Client: What is the target, and where does the binder sit?

Consultant: It is a DUF1064 domain-containing protein from Alphaproteobacteria. The site spans several strands, their adjoining loops and the end of a helix, mixing hydrophobic side chains with charged ones.

Client: The target sequence is: MTQQRMSAAEYRAGKSKIEKPRKFRNEPIVVDGRRYASKREAAYCEELIQLEKAGRIGGLELQKRFPLLGPTGEVICVYVADAAFFDHEQGRLRVIDVKGAPETEAFKLKRKMMRVLKGIEVEVVR

The starting nanobody, numbered sequentially along its chain, is: QVKLEESGGGLVQAGGSLRLSCAASERTSSRYAMAWFRQAPGAEREFVAVISGVIDYPYYADSVKGRFTISRDNAKVTVYLQMNNLKREDTAVYFCAVGRRSRASRDAEEYDYWGQGTQVTVSS

A model of the two together, with the target as the first chain:
């Protein structure tokens, strides 16, 4: 069976063709029993689910928790990524945050800790 | 410094099986990606399989998919490669690789530590 494919640019960018005034930013939404913090997060992650079904990505985990540890192993904080998966076309693990802007200082710090402590570059999709 | 020691290689008839092991010498985090690469005589080193420490999702080169299985023992920081239905084309030195980053990748440049290699020879 041949499936319609979404280009890497389409799913990477998470671009919506809809340009409408935003009235309910960050309004929680439920899709097929999954709770999302916003419609944008839901749209992006639901597309990832379809990509996994199509074999374009694998090992998709939503709301992936990353304990960030200090030098003696104590947990300093926990970063929660919106999605983590292996991208078959790029041949690598990807970690995604759909709305990485709102909690500016805390998110910036956690993103830096992910890079420094775990070697993971969190990709922000907006 | 992480030292990697491969074992389990050898001579096997086509259609046979082998299981490779790679043990890390010390505190390699269970969250690090662990991979296998191979190099046939006169060829460039090529990707075989990777398993992430972040997600439970092994990934394989097309040439070995369905025949090879990568797995890891997080408690012992050991990665395995079960190789079934071996073909003459699988003859190579097999290398274990570990990156300081937790990011799984098929690109060899992403890995900082490499074992010495173990020879796998598949006879007709």
């Amino acid at each position: 069976m041949t499936q319609q494919r979404m280009s890497a640019a389409e799913y990477r960018a998470g671009k919506s063709k809809i340009e409408k005034p935003r009235k309910f930013r960050n309004e929680p939404i439920v899709v097929d029993g999954r709770r999302y913090a916003s419609k944008r997060e839901a749209a992006y992650c639901e597309e990832l689910i379809q990509l996994e079904k199509a074999g374009r990505i694998g090992g998709l985990e939503l709301q992936k928790r990353f304990p960030l540890l200090g030098p003696t192993g104590e947990v300093i904080c926990v970063y929660v990524a919106d999605a983590a998966f292996f991208d078959h076309e790029q041949g690598r693990l990807r970690v995604i945050d759909v709305k990485g802007a709102p909690e500016t200082e805390a998110f910036k710090l956690k993103r830096k800790m992910m890079r420094v402590l775990k070697g993971i570059e969190v990709e922000v999709v907006r | 410094q992480v030292k990697l020691e491969e074992s389990g290689g050898g001579l096997v008839q086509a259609g046979g099986s082998l299981r490779l092991s790679c043990a890390a010498s010390e505190r390699t985090s269970s969250r690090y990606a662990m991979a296998w690469f191979r190099q046939a005589p006169g060829a460039e080193r090529e990707f075989v399989a990777v398993i992430s420490g972040v997600i439970d999702y092994p990934y394989y080169a097309d040439s070995v998919k369905g025949r090879f299985t990568i797995s890891r023992d997080n408690a012992k920081v050991t990665v395995y490669l079960q190789m079934n239905n071996l073909k003459r084309e699988d003859t190579a030195v097999y290398f274990c690789a570990v990156g300081r980053r937790s990011r799984a990748s098929r690109d060899a440049e992403e890995y900082d530590y490499w074992g010495q290699g173990t020879q796998v020879t598949v006879s007709s």

Consultant: All structures and effects on binding here are predictions, presumably reasonable guesses, and none is measured. Each mutant is built on the current lead and compared with it.

Client: What do R103K and A104W in CDR3 do?

Consultant: They come out far behind in the prediction. Binder R103 lies against target L93, while A104 touches target F86 and forms a backbone hydrogen bond with L93. The mutant has no reliable pose. Tryptophan may be too bulky, but neither mutation is isolated.

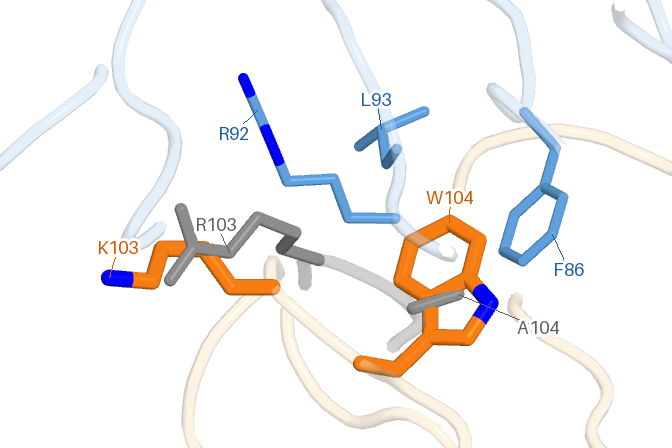
A104W and R103K near target F86, R92 and L93, with old side chains gray, new ones orange and target residues blue. Throughout, dashed lines are the polar contacts of just the one model drawn; the text goes by what most predictions agree on, which may be fewer bonds.

Client: And S52Y and I55F in CDR2, with R106Y in CDR3?

Consultant: The modelled interface deteriorates sharply, leaving no dependable pose. Binder S52 only grazes the target, but I55 nestles among target G59, E61, A84, F85, F86 and L93, and R106 hydrogen-bonds to the backbone of target H88 and E89. Aromatic rings could disturb either fit.

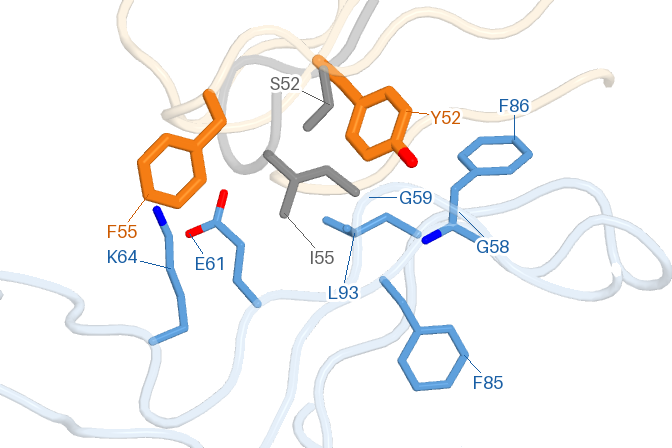
I55F and S52Y overlaid on the earlier pose, near target E61, F86 and L93.

Client: What about A104P alone?

Consultant: It ranks far worse. Proline keeps the backbone bond to target L93 and touches both F86 and L93, though binder V50 loses F86. That hardly explains so large a drop; proline may strain the loop.

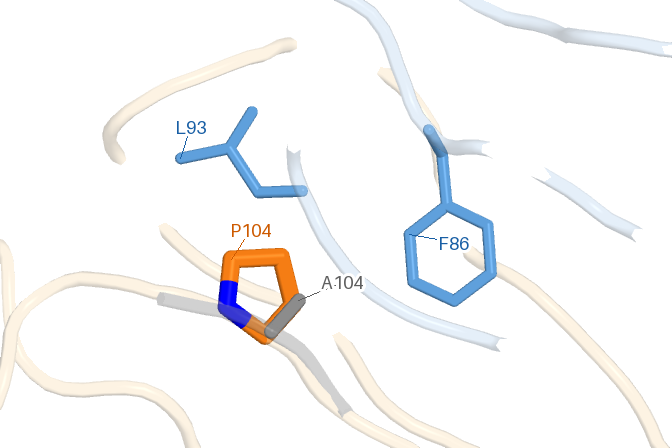
A104P beside target F86 and L93.

Client: How does D56N in CDR2 fare?

Consultant: It is computed to be unfavorable. Binder D56 only brushes target E61; the uncharged asparagine brushes Q90 and R94 in a different pose. Such faint contacts leave the cause unclear.

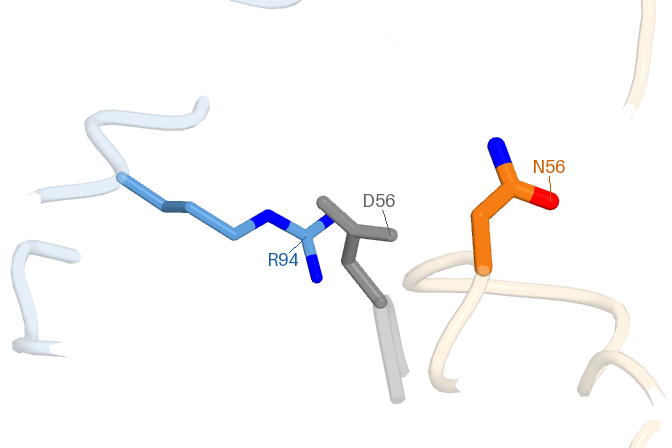
D56N near target R94, with the old binder overlaid on the new pose.

Client: And Y57M, next door?

Consultant: That falls far behind in the prediction. Binder Y57 rests on target G58, G59, F86 and H88 and hydrogen-bonds to H88. Methionine offers neither ring nor hydroxyl, and no convincing pose remains.

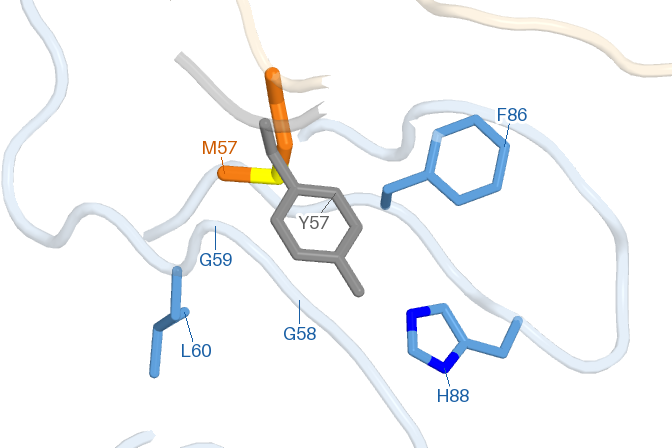
Y57M overlaid on the earlier pose, near target G58, G59, F86 and H88.

Client: What happens with R31S in CDR1 and R103Y?

Consultant: The modelled interface improves, making this the current lead. Binder R31 and R103 sit near like charges, target K118 and R92. Serine only skims K118, while tyrosine lies against target I120 and E121 and hydrogen-bonds to the E121 backbone. Reduced repulsion and new packing could both contribute.

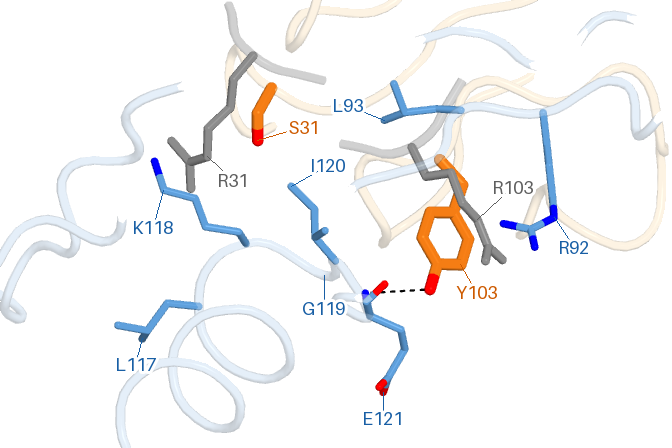
R103Y and R31S with target R92, K118, I120 and E121.

Client: How about Y57E?

Consultant: It ranks much worse, without a trustworthy pose. Glutamate can accept hydrogen bonds but presumably cannot replace the ring's broad contact with target G58, G59, F86 and H88.

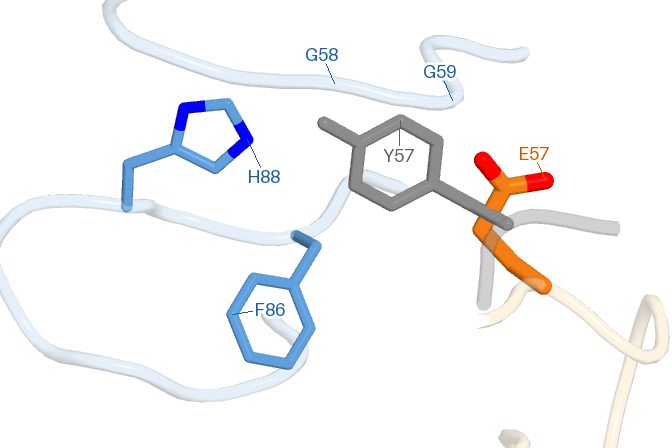
Y57E overlaid on the earlier pose, near target G58, G59, F86 and H88.

Client: What does R101P in CDR3 do?

Consultant: It comes out ahead in the prediction and is carried forward. Arginine touches target G119; proline reaches I120 too. Binder S31 and S102 gain hydrogen bonds to the backbone of target K118 and E121 respectively, and R100 meets G119, although A104 loses F86. Proline may hold the loop in a suitable shape.

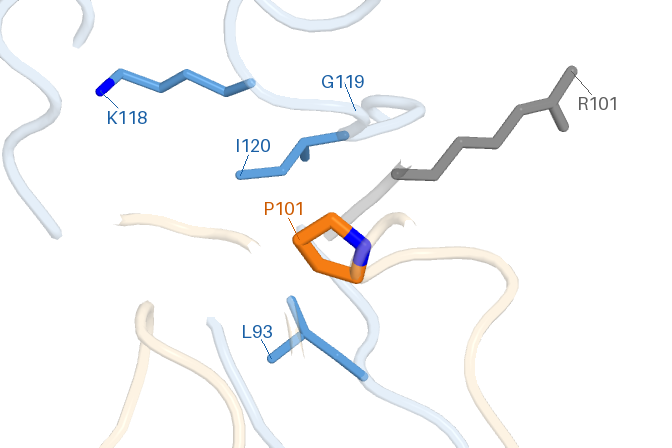
R101P near target G119 and I120, with the old binder overlaid on the new pose.

Client: And P101Y, S102T and Y103I together?

Consultant: They are computed to be strongly unfavorable. The original three residues cover target G119 through E121 with packing and hydrogen bonds; none of their replacements keeps a steady contact. The pose shifts, and binder I55 loses target G59 and E61. No single mutation can be blamed.

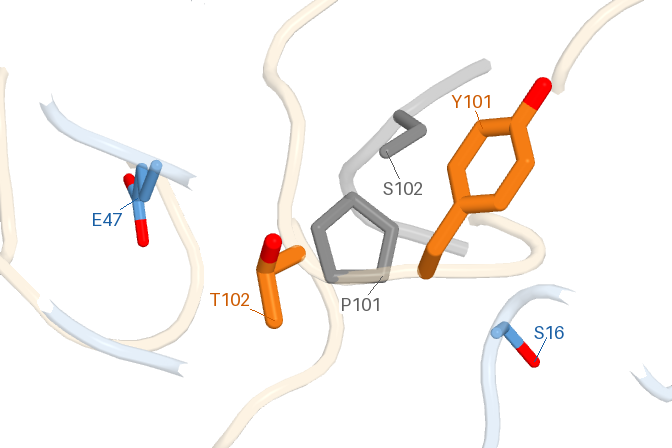
S102T and P101Y with target S16 and E47, the old binder overlaid on the new pose.

Client: What about R106S?

Consultant: The modelled interface deteriorates. Serine has a backbone bond to target G91 but loses arginine's bonds to the H88 and E89 backbone. That target loop seems to suit a long hydrogen-bond donor.

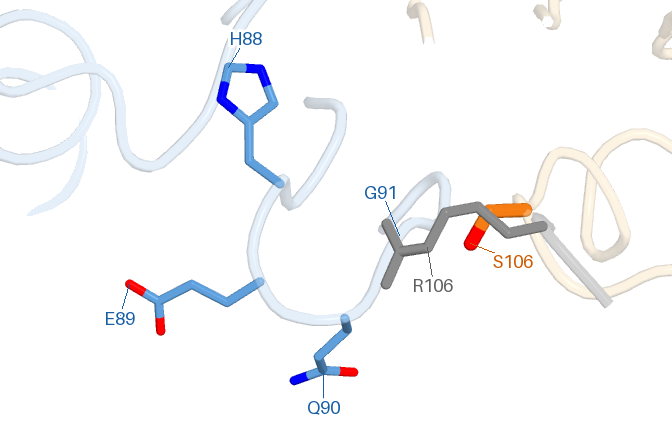
R106S beside target H88, E89 and G91.

Client: And R100F with R106N, both in CDR3?

Consultant: The pair ranks worse. Phenylalanine touches target G119 as arginine does. Asparagine contacts G91 but, like serine, misses H88 and E89, and binder S31 loses its bond to target K118. Short reach at 106 is plausible again, though R100F may contribute.

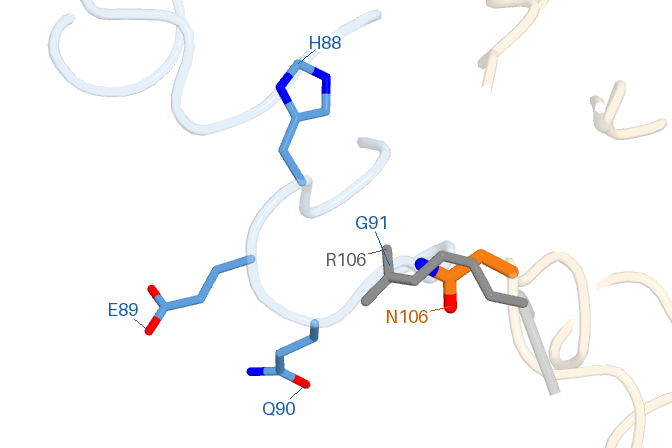
R106N beside target H88, E89 and G91.

Client: How do I55R and Y103R fare?

Consultant: They come out far behind in the prediction, with no credible pose. Binder Y103 gives up its packing and hydrogen bond with target E121. I55R puts a charge against target F85, F86 and L93, which probably prefer a hydrophobic partner.

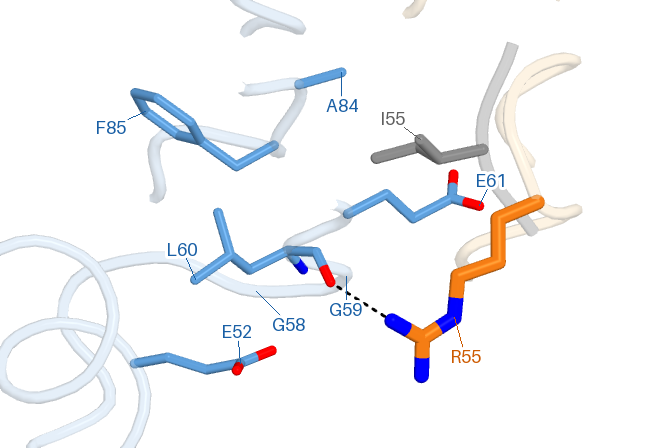
I55R near target G59, E61, A84 and F85.

Client: What about S52D and Y103R, with D107S in CDR3?

Consultant: This mutant is computed to be favorable and becomes the current lead. Binder R103 now forms a salt bridge with target E121, and D52 touches L93, where serine has no steady contact. Neither residue at 107 holds a contact. Binder V54 gains target I120, and Y59 gains G91 and a bond to the H88 backbone, while I55 loses F86 and S31 and V54 each lose a hydrogen bond. The credit cannot be divided, but arginine is tolerated at 103, pointing to I55R as the previous mutant's problem.

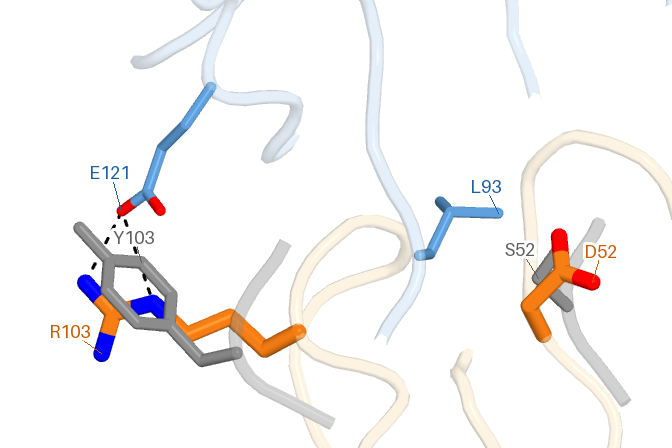
Y103R and S52D with target L93 and E121.

Client: And P101V with R106Y?

Consultant: That ranks far worse. Valine contacts target L93 in place of proline's G119. Tyrosine touches G91 but loses arginine's bonds to H88, E89 and G91. Binder D52, V54 and Y59 also lose contacts, suggesting a disturbance beyond CDR3.

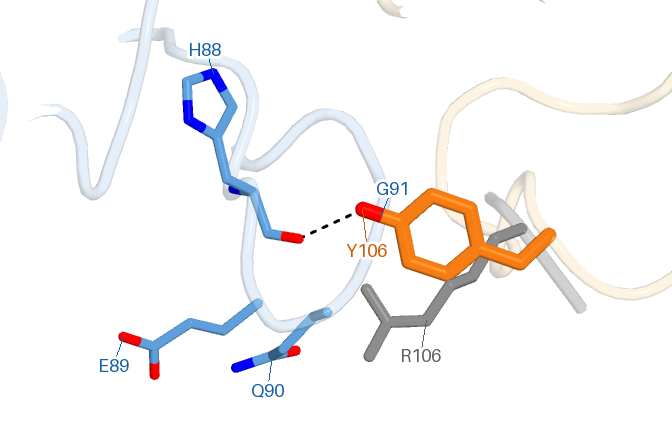
R106Y beside target H88, E89 and G91.

Client: What does Y57K do?

Consultant: The modelled interface deteriorates severely, and no pose is reliable. Like methionine and glutamate, lysine is flexible and has no ring to lay across target G58, G59, F86 and H88, which may be the shared problem.

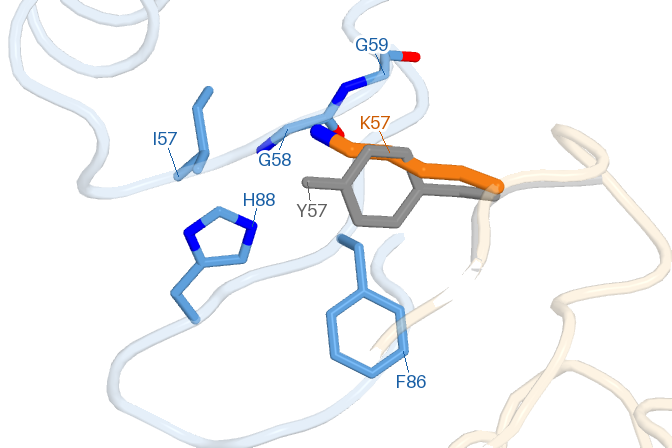
Y57K overlaid on the earlier pose, near target G58, G59, F86 and H88.

Client: How about R100K and S102I?

Consultant: They come out behind in the prediction. Binder R100 touches target G119 and bonds to the R115 backbone; lysine holds neither, despite the same charge. Isoleucine touches E121 but loses serine's bonds to G119 and E121. Binder A104 and R106 lose backbone bonds too, so the loop probably sits less well.

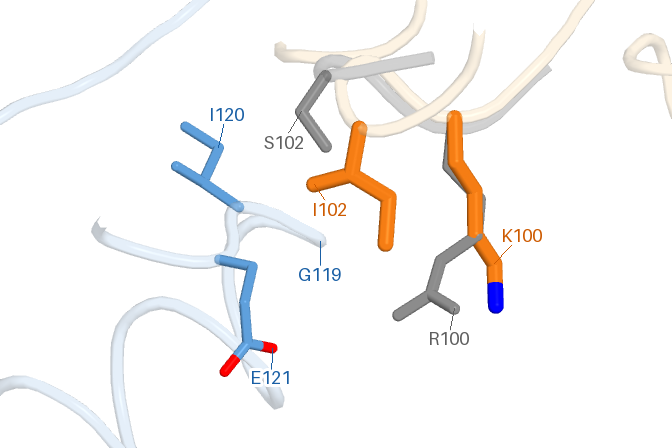
S102I and R100K near target G119, I120 and E121, with the old binder overlaid on the new pose.

Client: And S102W alone?

Consultant: It is computed to be unfavorable. Tryptophan covers target G119 through E121 and keeps one bond to G119, but loses the backbone-to-backbone bond there and the bond to E121. Binder D52, V54 and Y59 each lose a packing contact. Added bulk apparently cannot replace serine's close polar fit.

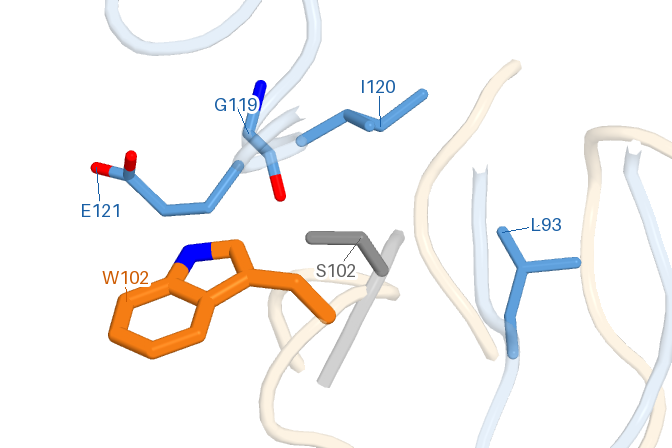
S102W beside target G119, I120 and E121.

Client: Which design is best overall?

Consultant: The one carrying R31S, S52D, R101P and D107S, with 103 back to arginine. It ranks far better than the start, with a confidently predicted interface.

Its sequence is: QVKLEESGGGLVQAGGSLRLSCAASERTSSSYAMAWFRQAPGAEREFVAVIDGVIDYPYYADSVKGRFTISRDNAKVTVYLQMNNLKREDTAVYFCAVGRPSRASRSAEEYDYWGQGTQVTVSS

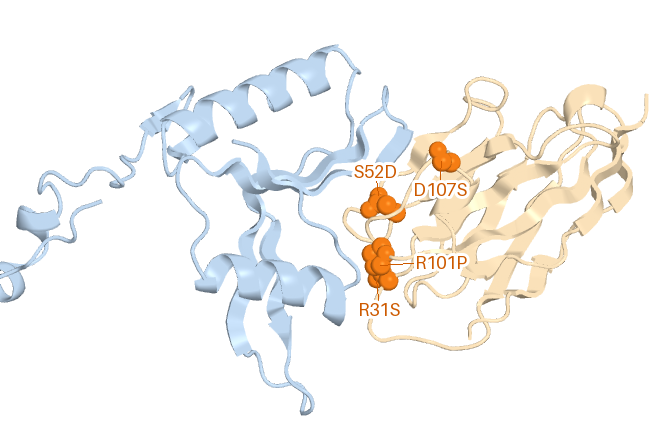
The final complex, with the target pale blue, the binder pale orange and side chains that differ from the start as orange spheres.

Client: So what does this target want from a binder?

Consultant: In CDR2, the predictions favor compact hydrophobic side chains, V54 and I55, around target L93, and tyrosines at 57 and 59 against target F86 and H88. In CDR3, they favor proline at 101 and a small polar serine at 102 along target G119 through E121, with alanine at 104 bonding to the L93 backbone. Arginines suit 100 and 106, where they reach the target backbone, and 103, when paired with target E121.

They disfavor flexible replacements for binder Y57, shorter side chains at 106, bulk at 102, proline at 104 and asparagine at 56. Less certainly, since these appear only in combinations, avoid a ring or charge at 55, tyrosine at 106, and positive charge at 31 facing target K118.